# Side-chain changes in an antibody against a DUF721 domain protein

The target, a DUF721 domain-containing protein from the bacterial candidate phyla: MTTSLADLLKNRAPAEPPEIAVIKEFVRTHYDAPCRVTVQTRLIVIQVSSAALAGSLRMRLHELQQQIGSERRLAIRIS

The starting antibody Fv: VH: QVQLQQSGPGLVKPSGTLSLTCAVSGASILSGYGWSWVRQSPGRGLEWIGGIYLGGTTKYSPSLKSRVTMSVDQPKNQFSLHLTSVTAADTAVYYCARLTLQISYWGQGTLVTVSS VL: DIQLTQSPSSLSVSVGDRVTITCRASQAIGLFLAWYQQKPGKAPKLLLYAASYLQSGVPSRFSGSGSGTDFTLTISSLQPEDFATYYCQHSSLPTFFGGGTKVEIK

Modelled complex:
Amino acid sequence: MTTSLADLLKNRAPAEPPEIAVIKEFVRTHYDAPCRVTVQTRLIVIQVSSAALAGSLRMRLHELQQQIGSERRLAIRIS
Amino acid sequence: QVQLQQSGPGLVKPSGTLSLTCAVSGASILSGYGWSWVRQSPGRGLEWIGGIYLGGTTKYSPSLKSRVTMSVDQPKNQFSLHLTSVTAADTAVYYCARLTLQISYWGQGTLVTVSS
Amino acid sequence: DIQLTQSPSSLSVSVGDRVTITCRASQAIGLFLAWYQQKPGKAPKLLLYAASYLQSGVPSRFSGSGSGTDFTLTISSLQPEDFATYYCQHSSLPTFFGGGTKVEIK
Repeated sequence: MTTSLADLLKNRAPAEPPEIAVIKEFVRTHYDAPCRVTVQTRLIVIQVSSAALAGSLRMRLHELQQQIGSERRLAIRIS
Repeated sequence: QVQLQQSGPGLVKPSGTLSLTCAVSGASILSGYGWSWVRQSPGRGLEWIGGIYLGGTTKYSPSLKSRVTMSVDQPKNQFSLHLTSVTAADTAVYYCARLTLQISYWGQGTLVTVSS
Repeated sequence: DIQLTQSPSSLSVSVGDRVTITCRASQAIGLFLAWYQQKPGKAPKLLLYAASYLQSGVPSRFSGSGSGTDFTLTISSLQPEDFATYYCQHSSLPTFFGGGTKVEIK
């Protein structure tokens, strides 16, 4: 993870990768819920705490995949 | 480096069909997504027409979907726009583009005039 | 359909001014908001994506903020090359653009 000069000068945490940020905000906007997002070599894994949320999110996963435009596939896990 | 090169006629008669082609170099259309057409007329700004996305799914602007189709010529690595039943309101500069969350590549633009 | 309303539609400003352009979405769009710059005769150029992420090669005087429905593009100190028309875009399917904001010399 690369920390910008501006972040260092302001003593702030590094900015989130854009894919993670947009996914977290998508889930918050549509479901008012948190999630944990991990970027792997071929996957972006979205971890949620509820099977109901996972089911609901799966119904929109194709939409989210296309909006992000990543070559990594989105996957949902229940933790 | 990805480059998009447009071709097609710049003059179309009313009620005819506007047809444009975008040749892509430096990337395969089939291995990506977000291959789009956008137009811009004087005073109206930018208007997305449609695009090709995951699984080869085409999506079109709701306002144009009854008159628009898009296609891919896989061997030539080209994608095309067809807009039917054109009127003077369809006069615009037409761009092909690749538009995703972080990617924004644009063709050179083609002025298409709808006139007798 | 999502409508994007940009304000103002035009600005007359001087070099060195701080410029603020707003974009309001008719529904919440999360962070799926991009900003484009366009000069006459040229294709639009992406400045920011995901509301606040600066595209490579774009000067740091450009910044973006917002989430949900209200978004702002700021130019901290306008330069001569910044006179252009600016568009917001909902980077979704279907995709929508704002009506544009023309930034011109006072």

The site comprised two largely helical stretches of the target, Glu16 to Thr29 and His62 to Glu71. It offered nonpolar side chains such as Pro18, Val22 and Ile68, bordered by glutamates and glutamines. Antibody residues are labelled heavy-chain or light-chain and numbered sequentially along each chain; unlabelled residues belong to the target.

All structures and binding effects here were computed, not measured, and may be mistaken. Each variant was compared with the baseline, the best design up to that point.

## Heavy-chain Leu101 to Ile

This variant was predicted to bind far more weakly. The CDR-H3 leucine had rested against Val22 and Ile68, and with isoleucine no reliable complex emerged. Isoleucine branches closer to the backbone, which may have spoiled the fit.

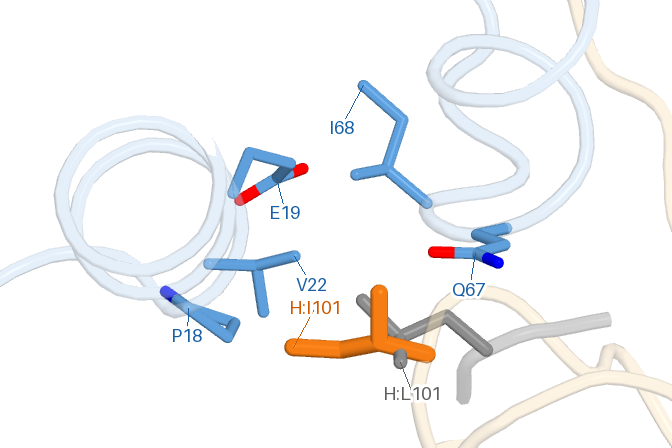
Heavy-chain Leu101 to Ile near Val22 and Ile68, with the old side chain gray, the new one orange and target residues blue. Here and below, any dashes link polar atoms that lie close in one sampled model; the text goes by what most predictions agree on, which may be fewer bonds.

## Heavy-chain Tyr33 to Asn; light-chain Leu31 to Glu and Ala50 to Val

The calculation strongly disfavored this combination, leaving its placement uncertain. Heavy-chain Tyr33 had touched Gly69 and hydrogen-bonded to the Ser70 backbone, while light-chain Ala50 grazed Pro18 and Val22. Light-chain Leu31 had covered Ala21, Val22 and Glu25, where an added negative charge might be repelled.

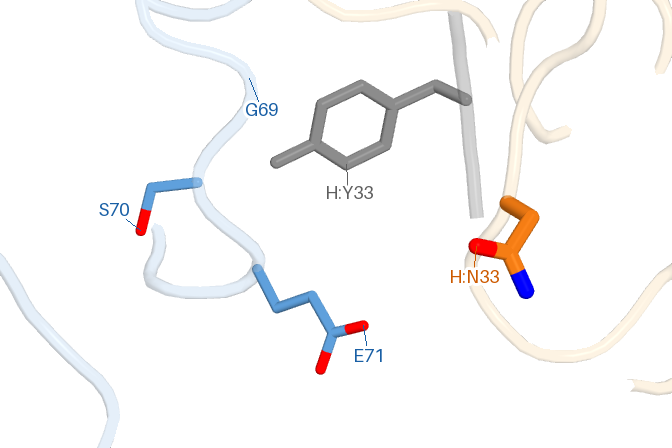
Heavy-chain Tyr33 to Asn, overlaid on the baseline pose near Gly69, Ser70 and Glu71.

## Heavy-chain Leu54 to Val and Thr57 to Asn; light-chain Phe32 to Leu

Predicted binding fell sharply, and no dependable pose remained. Both heavy-chain positions had bordered Gln66. Light-chain Phe32 had spanned Val22, Phe26, Leu64 and Gln67, and a smaller leucine might not bridge the two helices, although this change was not isolated.

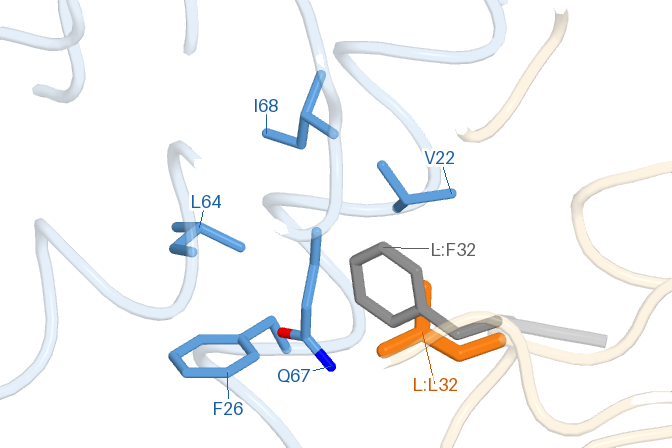
Light-chain Phe32 to Leu, overlaid on the baseline pose near Val22, Phe26 and Leu64.

## Heavy-chain Leu101 to Val

Valine was heavily disfavored by the calculation. Like isoleucine, it gave no convincing complex. Both branch at the beta carbon, suggesting that contact with Val22 and Ile68 depended on leucine's shape as well as its nonpolar character.

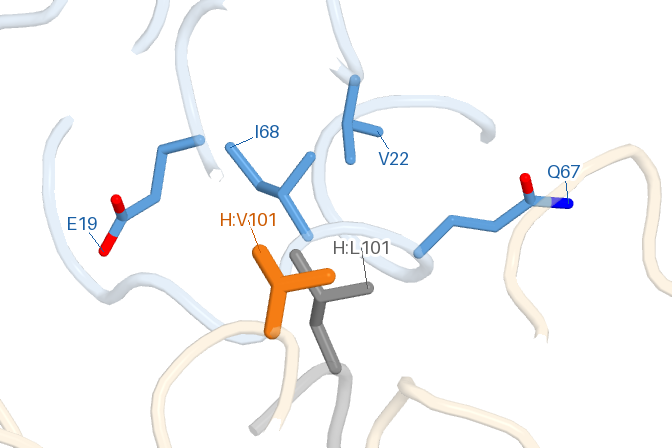
Heavy-chain Leu101 to Val near Val22 and Ile68.

## Heavy-chain Thr100 to Val and Gln102 to Lys

Together these changes were predicted to weaken binding greatly. The threonine had lain against Gly69, and the glutamine had hydrogen-bonded to Glu19. Valine preserves threonine's shape and lysine complements glutamate, so the old contacts did not explain why the pose became uncertain.

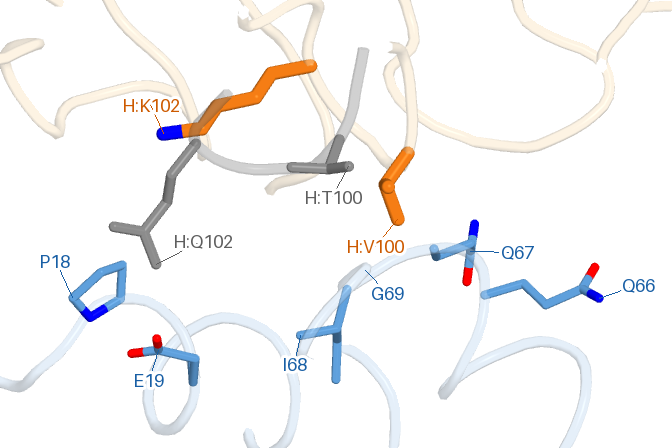
Heavy-chain Thr100 to Val and Gln102 to Lys, overlaid on the baseline pose near Glu19 and Gly69.

## Heavy-chain Ser31 to Leu; light-chain Tyr53 to Ser and Ser91 to Thr

Much weaker binding was predicted, with no settled pose. The original serines had made little or no contact. Light-chain Tyr53, however, had covered Glu16, Pro17, Pro18 and Ala21 and hydrogen-bonded to the Glu16 backbone, so losing its ring plausibly contributed.

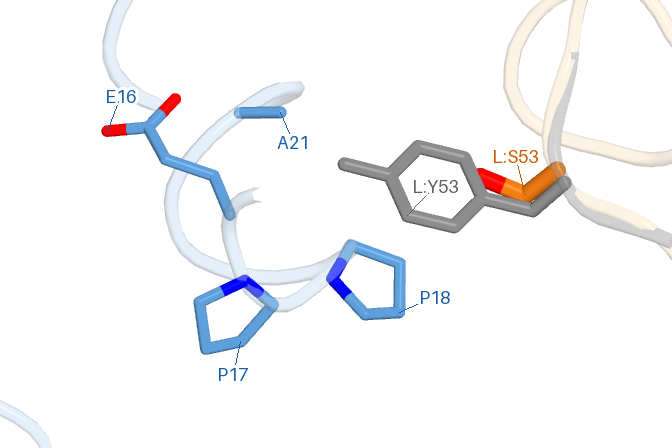
Light-chain Tyr53 to Ser, overlaid on the baseline pose near Glu16, Pro17 and Pro18.

## Heavy-chain Leu30 to Ile, Gly32 to Ser and Gln102 to Ile

The calculation disfavored this variant. Heavy-chain Ile102 touched Pro18 and Glu19 but could not keep glutamine's hydrogen bond, while the two CDR-H1 changes added only a glancing contact with Glu71. The antibody shifted, gaining hydrogen bonds from CDR-H3 to the Gln67 and Ile68 backbone but losing light-chain packing on Ala21, Val22 and Gln67.

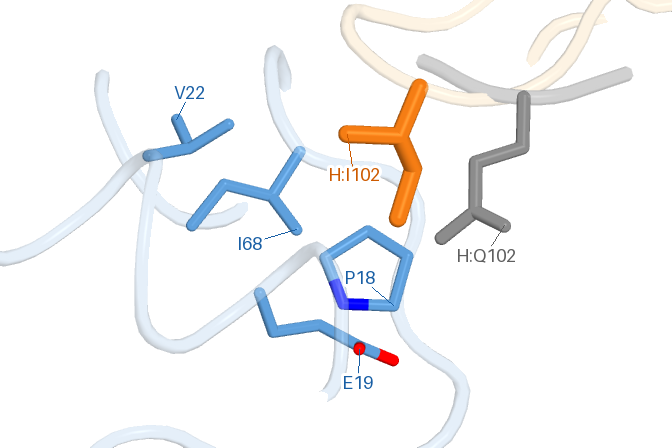
Heavy-chain Gln102 to Ile near Pro18 and Glu19.

## Heavy-chain Gly56 to Leu and Gln102 to Lys

Predicted binding was essentially unchanged, and the baseline stayed. Neither new side chain made steady contact. The hydrogen bond to Glu19 disappeared, as did the contacts of heavy-chain Leu54 with Gln66. A lysine here evidently did not guarantee a salt bridge.

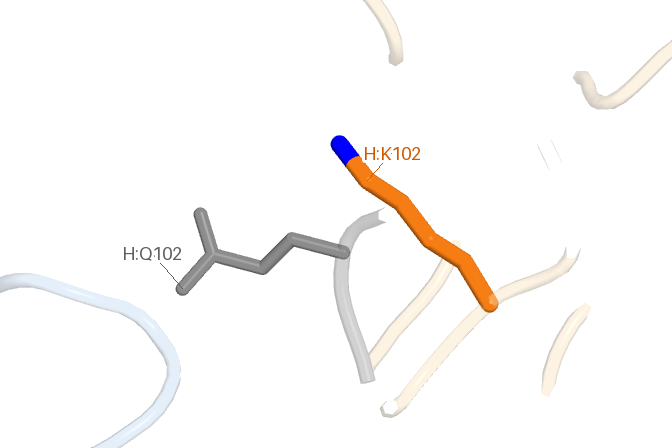
Heavy-chain Gln102 to Lys, with the baseline overlaid on the new pose and no target residue close enough to draw.

## Light-chain Leu93 to Tyr

This variant was expected to bind far more weakly. The CDR-L3 leucine had only brushed Gln66 and Gln67, yet tyrosine left no credible pose. Crowding by the ring was possible, but such slight contacts offered no firm explanation.

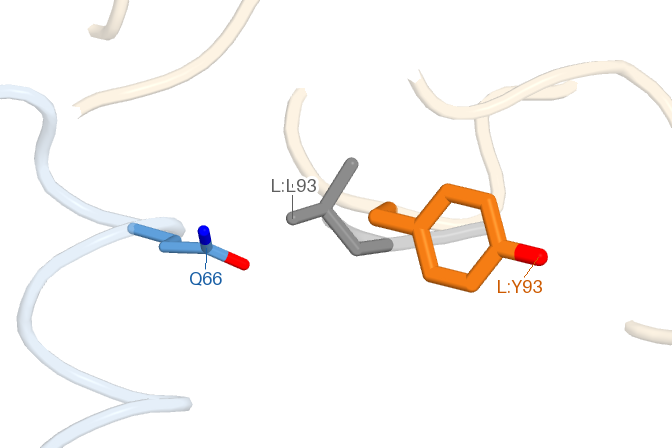
Light-chain Leu93 to Tyr near Gln66.

## Light-chain Tyr53 to Phe

The calculation went strongly against phenylalanine and found no reliable complex. This change removed only the hydroxyl from the ring lying along Pro17 and Pro18, suggesting that the hydrogen bond to the Glu16 backbone was an important anchor.

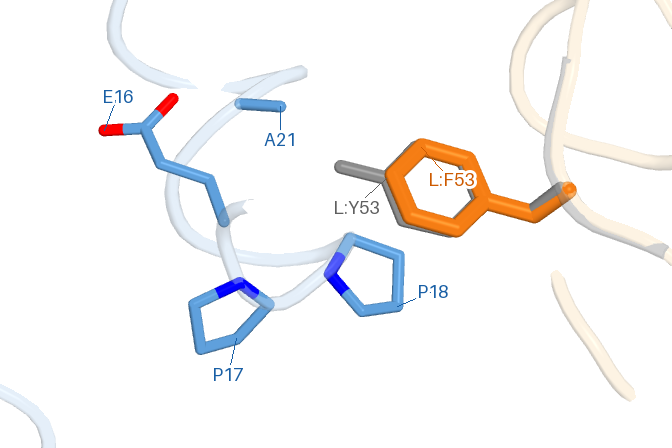
Light-chain Tyr53 to Phe, overlaid on the baseline pose near Glu16, Pro17 and Pro18.

## Heavy-chain Gln102 to Arg; light-chain Leu31 to Phe

A large loss of binding was predicted, and the pose was unresolved. Arginine could in principle have paired with Glu19, as glutamine had. Phenylalanine may have been too bulky for leucine's place against Ala21, Val22 and Glu25, but the two effects could not be separated.

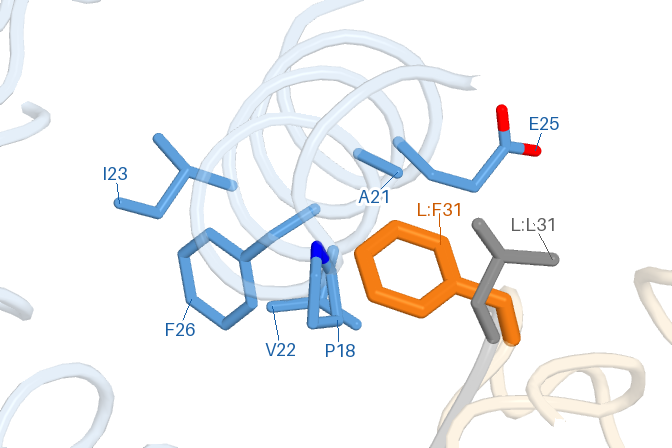
Light-chain Leu31 to Phe, overlaid on the baseline pose near Ala21, Val22 and Glu25.

## Heavy-chain Tyr33 to Lys; light-chain Ser92 to Phe

This pair was strongly disfavored by the calculation. It replaced the ring beside Gly69 and Ser70 with a flexible, charged chain, and the small serine against Gln67 with a bulky ring. With no trustworthy pose, either could have been responsible.

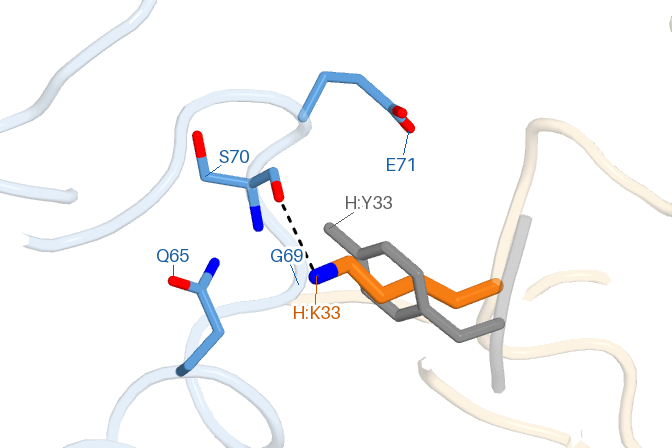
Heavy-chain Tyr33 to Lys near Gly69, Ser70 and Glu71.

## Light-chain Ser91 to Thr

On its own, threonine was predicted to bind more weakly. It skimmed Gln67 just as serine had, so the added methyl probably acted indirectly. Heavy-chain Leu101 gained contact with Pro18 and Glu19, but heavy-chain Gln102 lost its hydrogen bond and heavy-chain Leu54 its packing on Gln66.

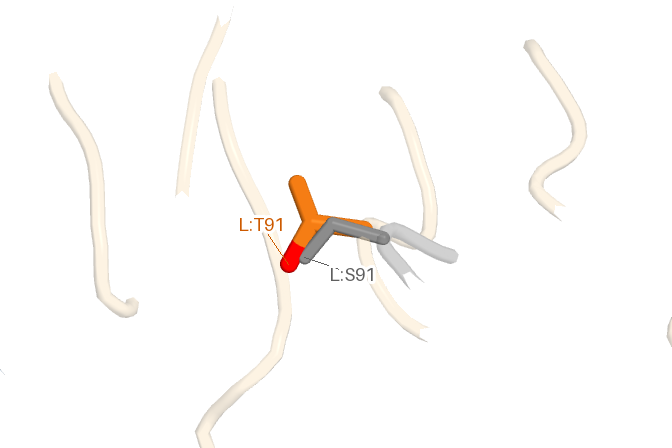
Light-chain Ser91 to Thr, with no target residue close enough to draw.

## Heavy-chain Thr57 to Arg, Gln102 to Lys and Ser104 to Gly

This variant was predicted to bind more tightly and became the baseline. The lysine now lay against Pro18 and Glu19, replacing glutamine's hydrogen bond with a salt bridge, while the arginine and glycine made no steady contact. Heavy-chain contacts from Leu54 to Gln66 and from Thr100 to Gly69 were lost.

Lysine had brought no gain in its earlier combinations, so any benefit probably depended on its companions. The glycine might have let CDR-H3 position it better.

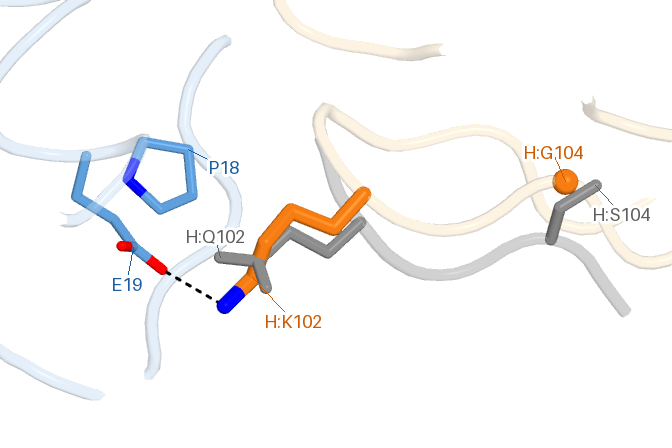
Heavy-chain Gln102 to Lys and Ser104 to Gly near Pro18 and Glu19.

## Heavy-chain Tyr33 to Gly

The calculation favored glycine, which was carried forward. In the baseline, the tyrosine still touched Gly69 but no longer bonded to Ser70. Glycine made no steady contact, yet heavy-chain Thr100 returned to Gly69 and heavy-chain Leu54 regained its backbone hydrogen bond to Gln66.

Removing the ring may have let these loops settle. The earlier asparagine and lysine had come with other changes, so those variants had never shown tyrosine to be essential.

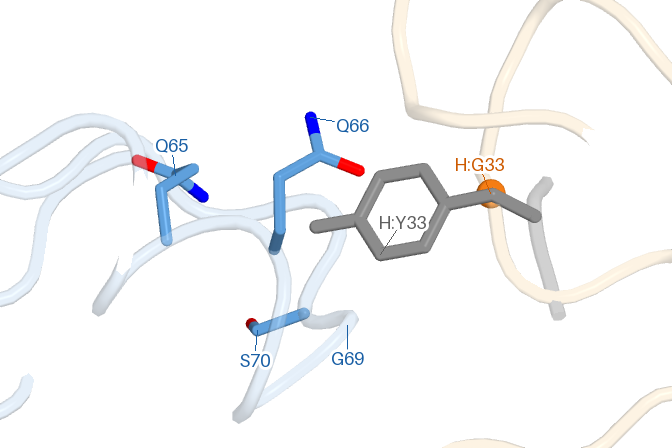
Heavy-chain Tyr33 to Gly near Gln66, Gly69 and Ser70.

## Heavy-chain Lys59 to Tyr and Thr100 to Val

Tighter binding was predicted, and both changes entered the baseline. The tyrosine lightly touched His62 and Gln66, where lysine had made no steady contact, and valine kept threonine's place against Gly69. Heavy-chain Leu101 gained packing on Pro18 and a backbone-to-backbone hydrogen bond with Gln67.

Neither change could be credited alone. Valine had also appeared in a strongly disfavored variant, so its effect probably depended on context.

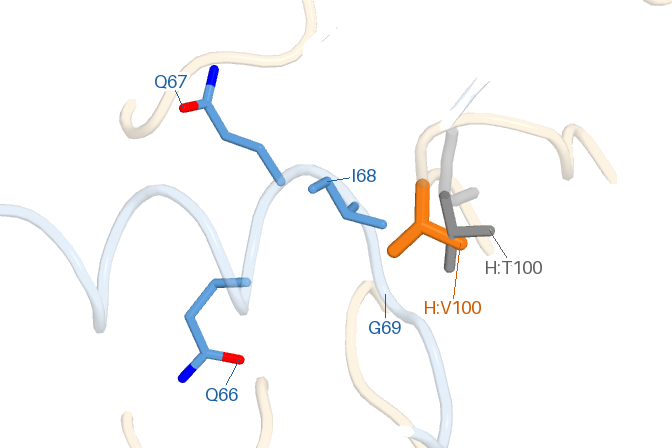
Heavy-chain Thr100 to Val near Ile68 and Gly69.

## Heavy-chain Tyr53 to Ile, Arg57 to Phe and Lys102 to Leu

The variant was predicted to bind much more weakly, and no secure pose was found. The tyrosine had pressed against Gln66, and the arginine had by then been grazing His62 and Gln66. Leucine could not keep the salt bridge to Glu19, one plausible cost among these changes.

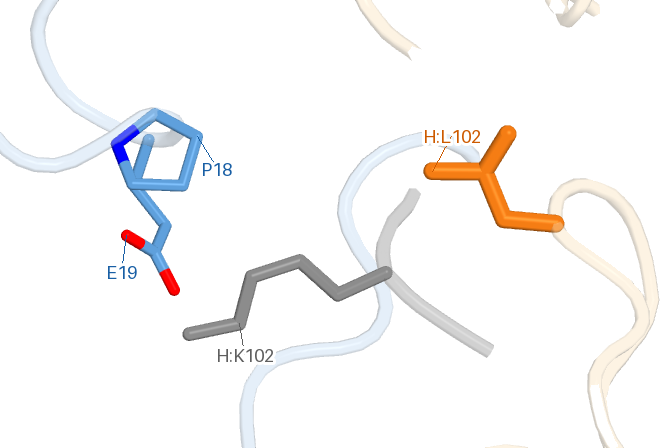
Heavy-chain Lys102 to Leu, overlaid on the baseline pose near Pro18 and Glu19.

## The final design

The best design carried heavy-chain Tyr33 to Gly, Thr57 to Arg, Lys59 to Tyr, Thr100 to Val, Gln102 to Lys and Ser104 to Gly, with the light chain unchanged. It was predicted to bind far more tightly than the start, through a confidently modelled interface.

Its sequence: VH: QVQLQQSGPGLVKPSGTLSLTCAVSGASILSGGGWSWVRQSPGRGLEWIGGIYLGGRTYYSPSLKSRVTMSVDQPKNQFSLHLTSVTAADTAVYYCARLVLKIGYWGQGTLVTVSS VL: DIQLTQSPSSLSVSVGDRVTITCRASQAIGLFLAWYQQKPGKAPKLLLYAASYLQSGVPSRFSGSGSGTDFTLTISSLQPEDFATYYCQHSSLPTFFGGGTKVEIK

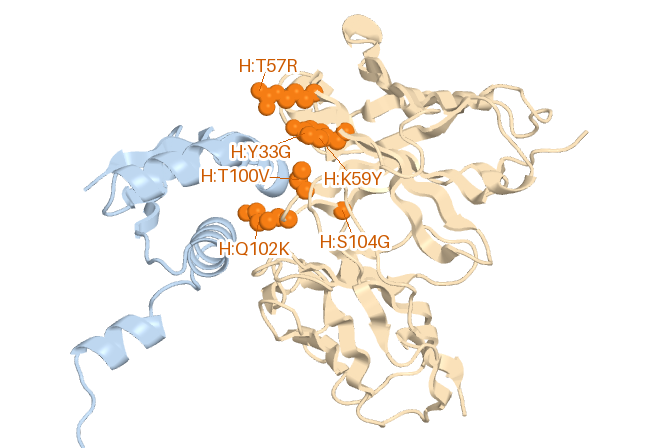
The final complex, with the target pale blue, the antibody pale orange and the changed side chains as orange spheres.

## What the target wants from a binder

The predictions favored nonpolar side chains of particular shapes around Val22: heavy-chain Leu101, reaching Pro18 and Ile68, and light-chain Leu31 and Phe32, although the latter two were never changed alone. At the edges, they favored light-chain Tyr53 with its hydroxyl at the Glu16 backbone and, in a suitable context, heavy-chain Lys102 paired with Glu19. Heavy-chain Tyr53 and Leu54 held Gln66, while Gly69 was best met by a compact side chain at heavy-chain position 100 with glycine at heavy-chain position 33.

The changes to avoid, by the same predictions, were beta-branched residues at heavy-chain position 101, loss of the light-chain Tyr53 hydroxyl, and added bulk at light-chain positions 91 and 93.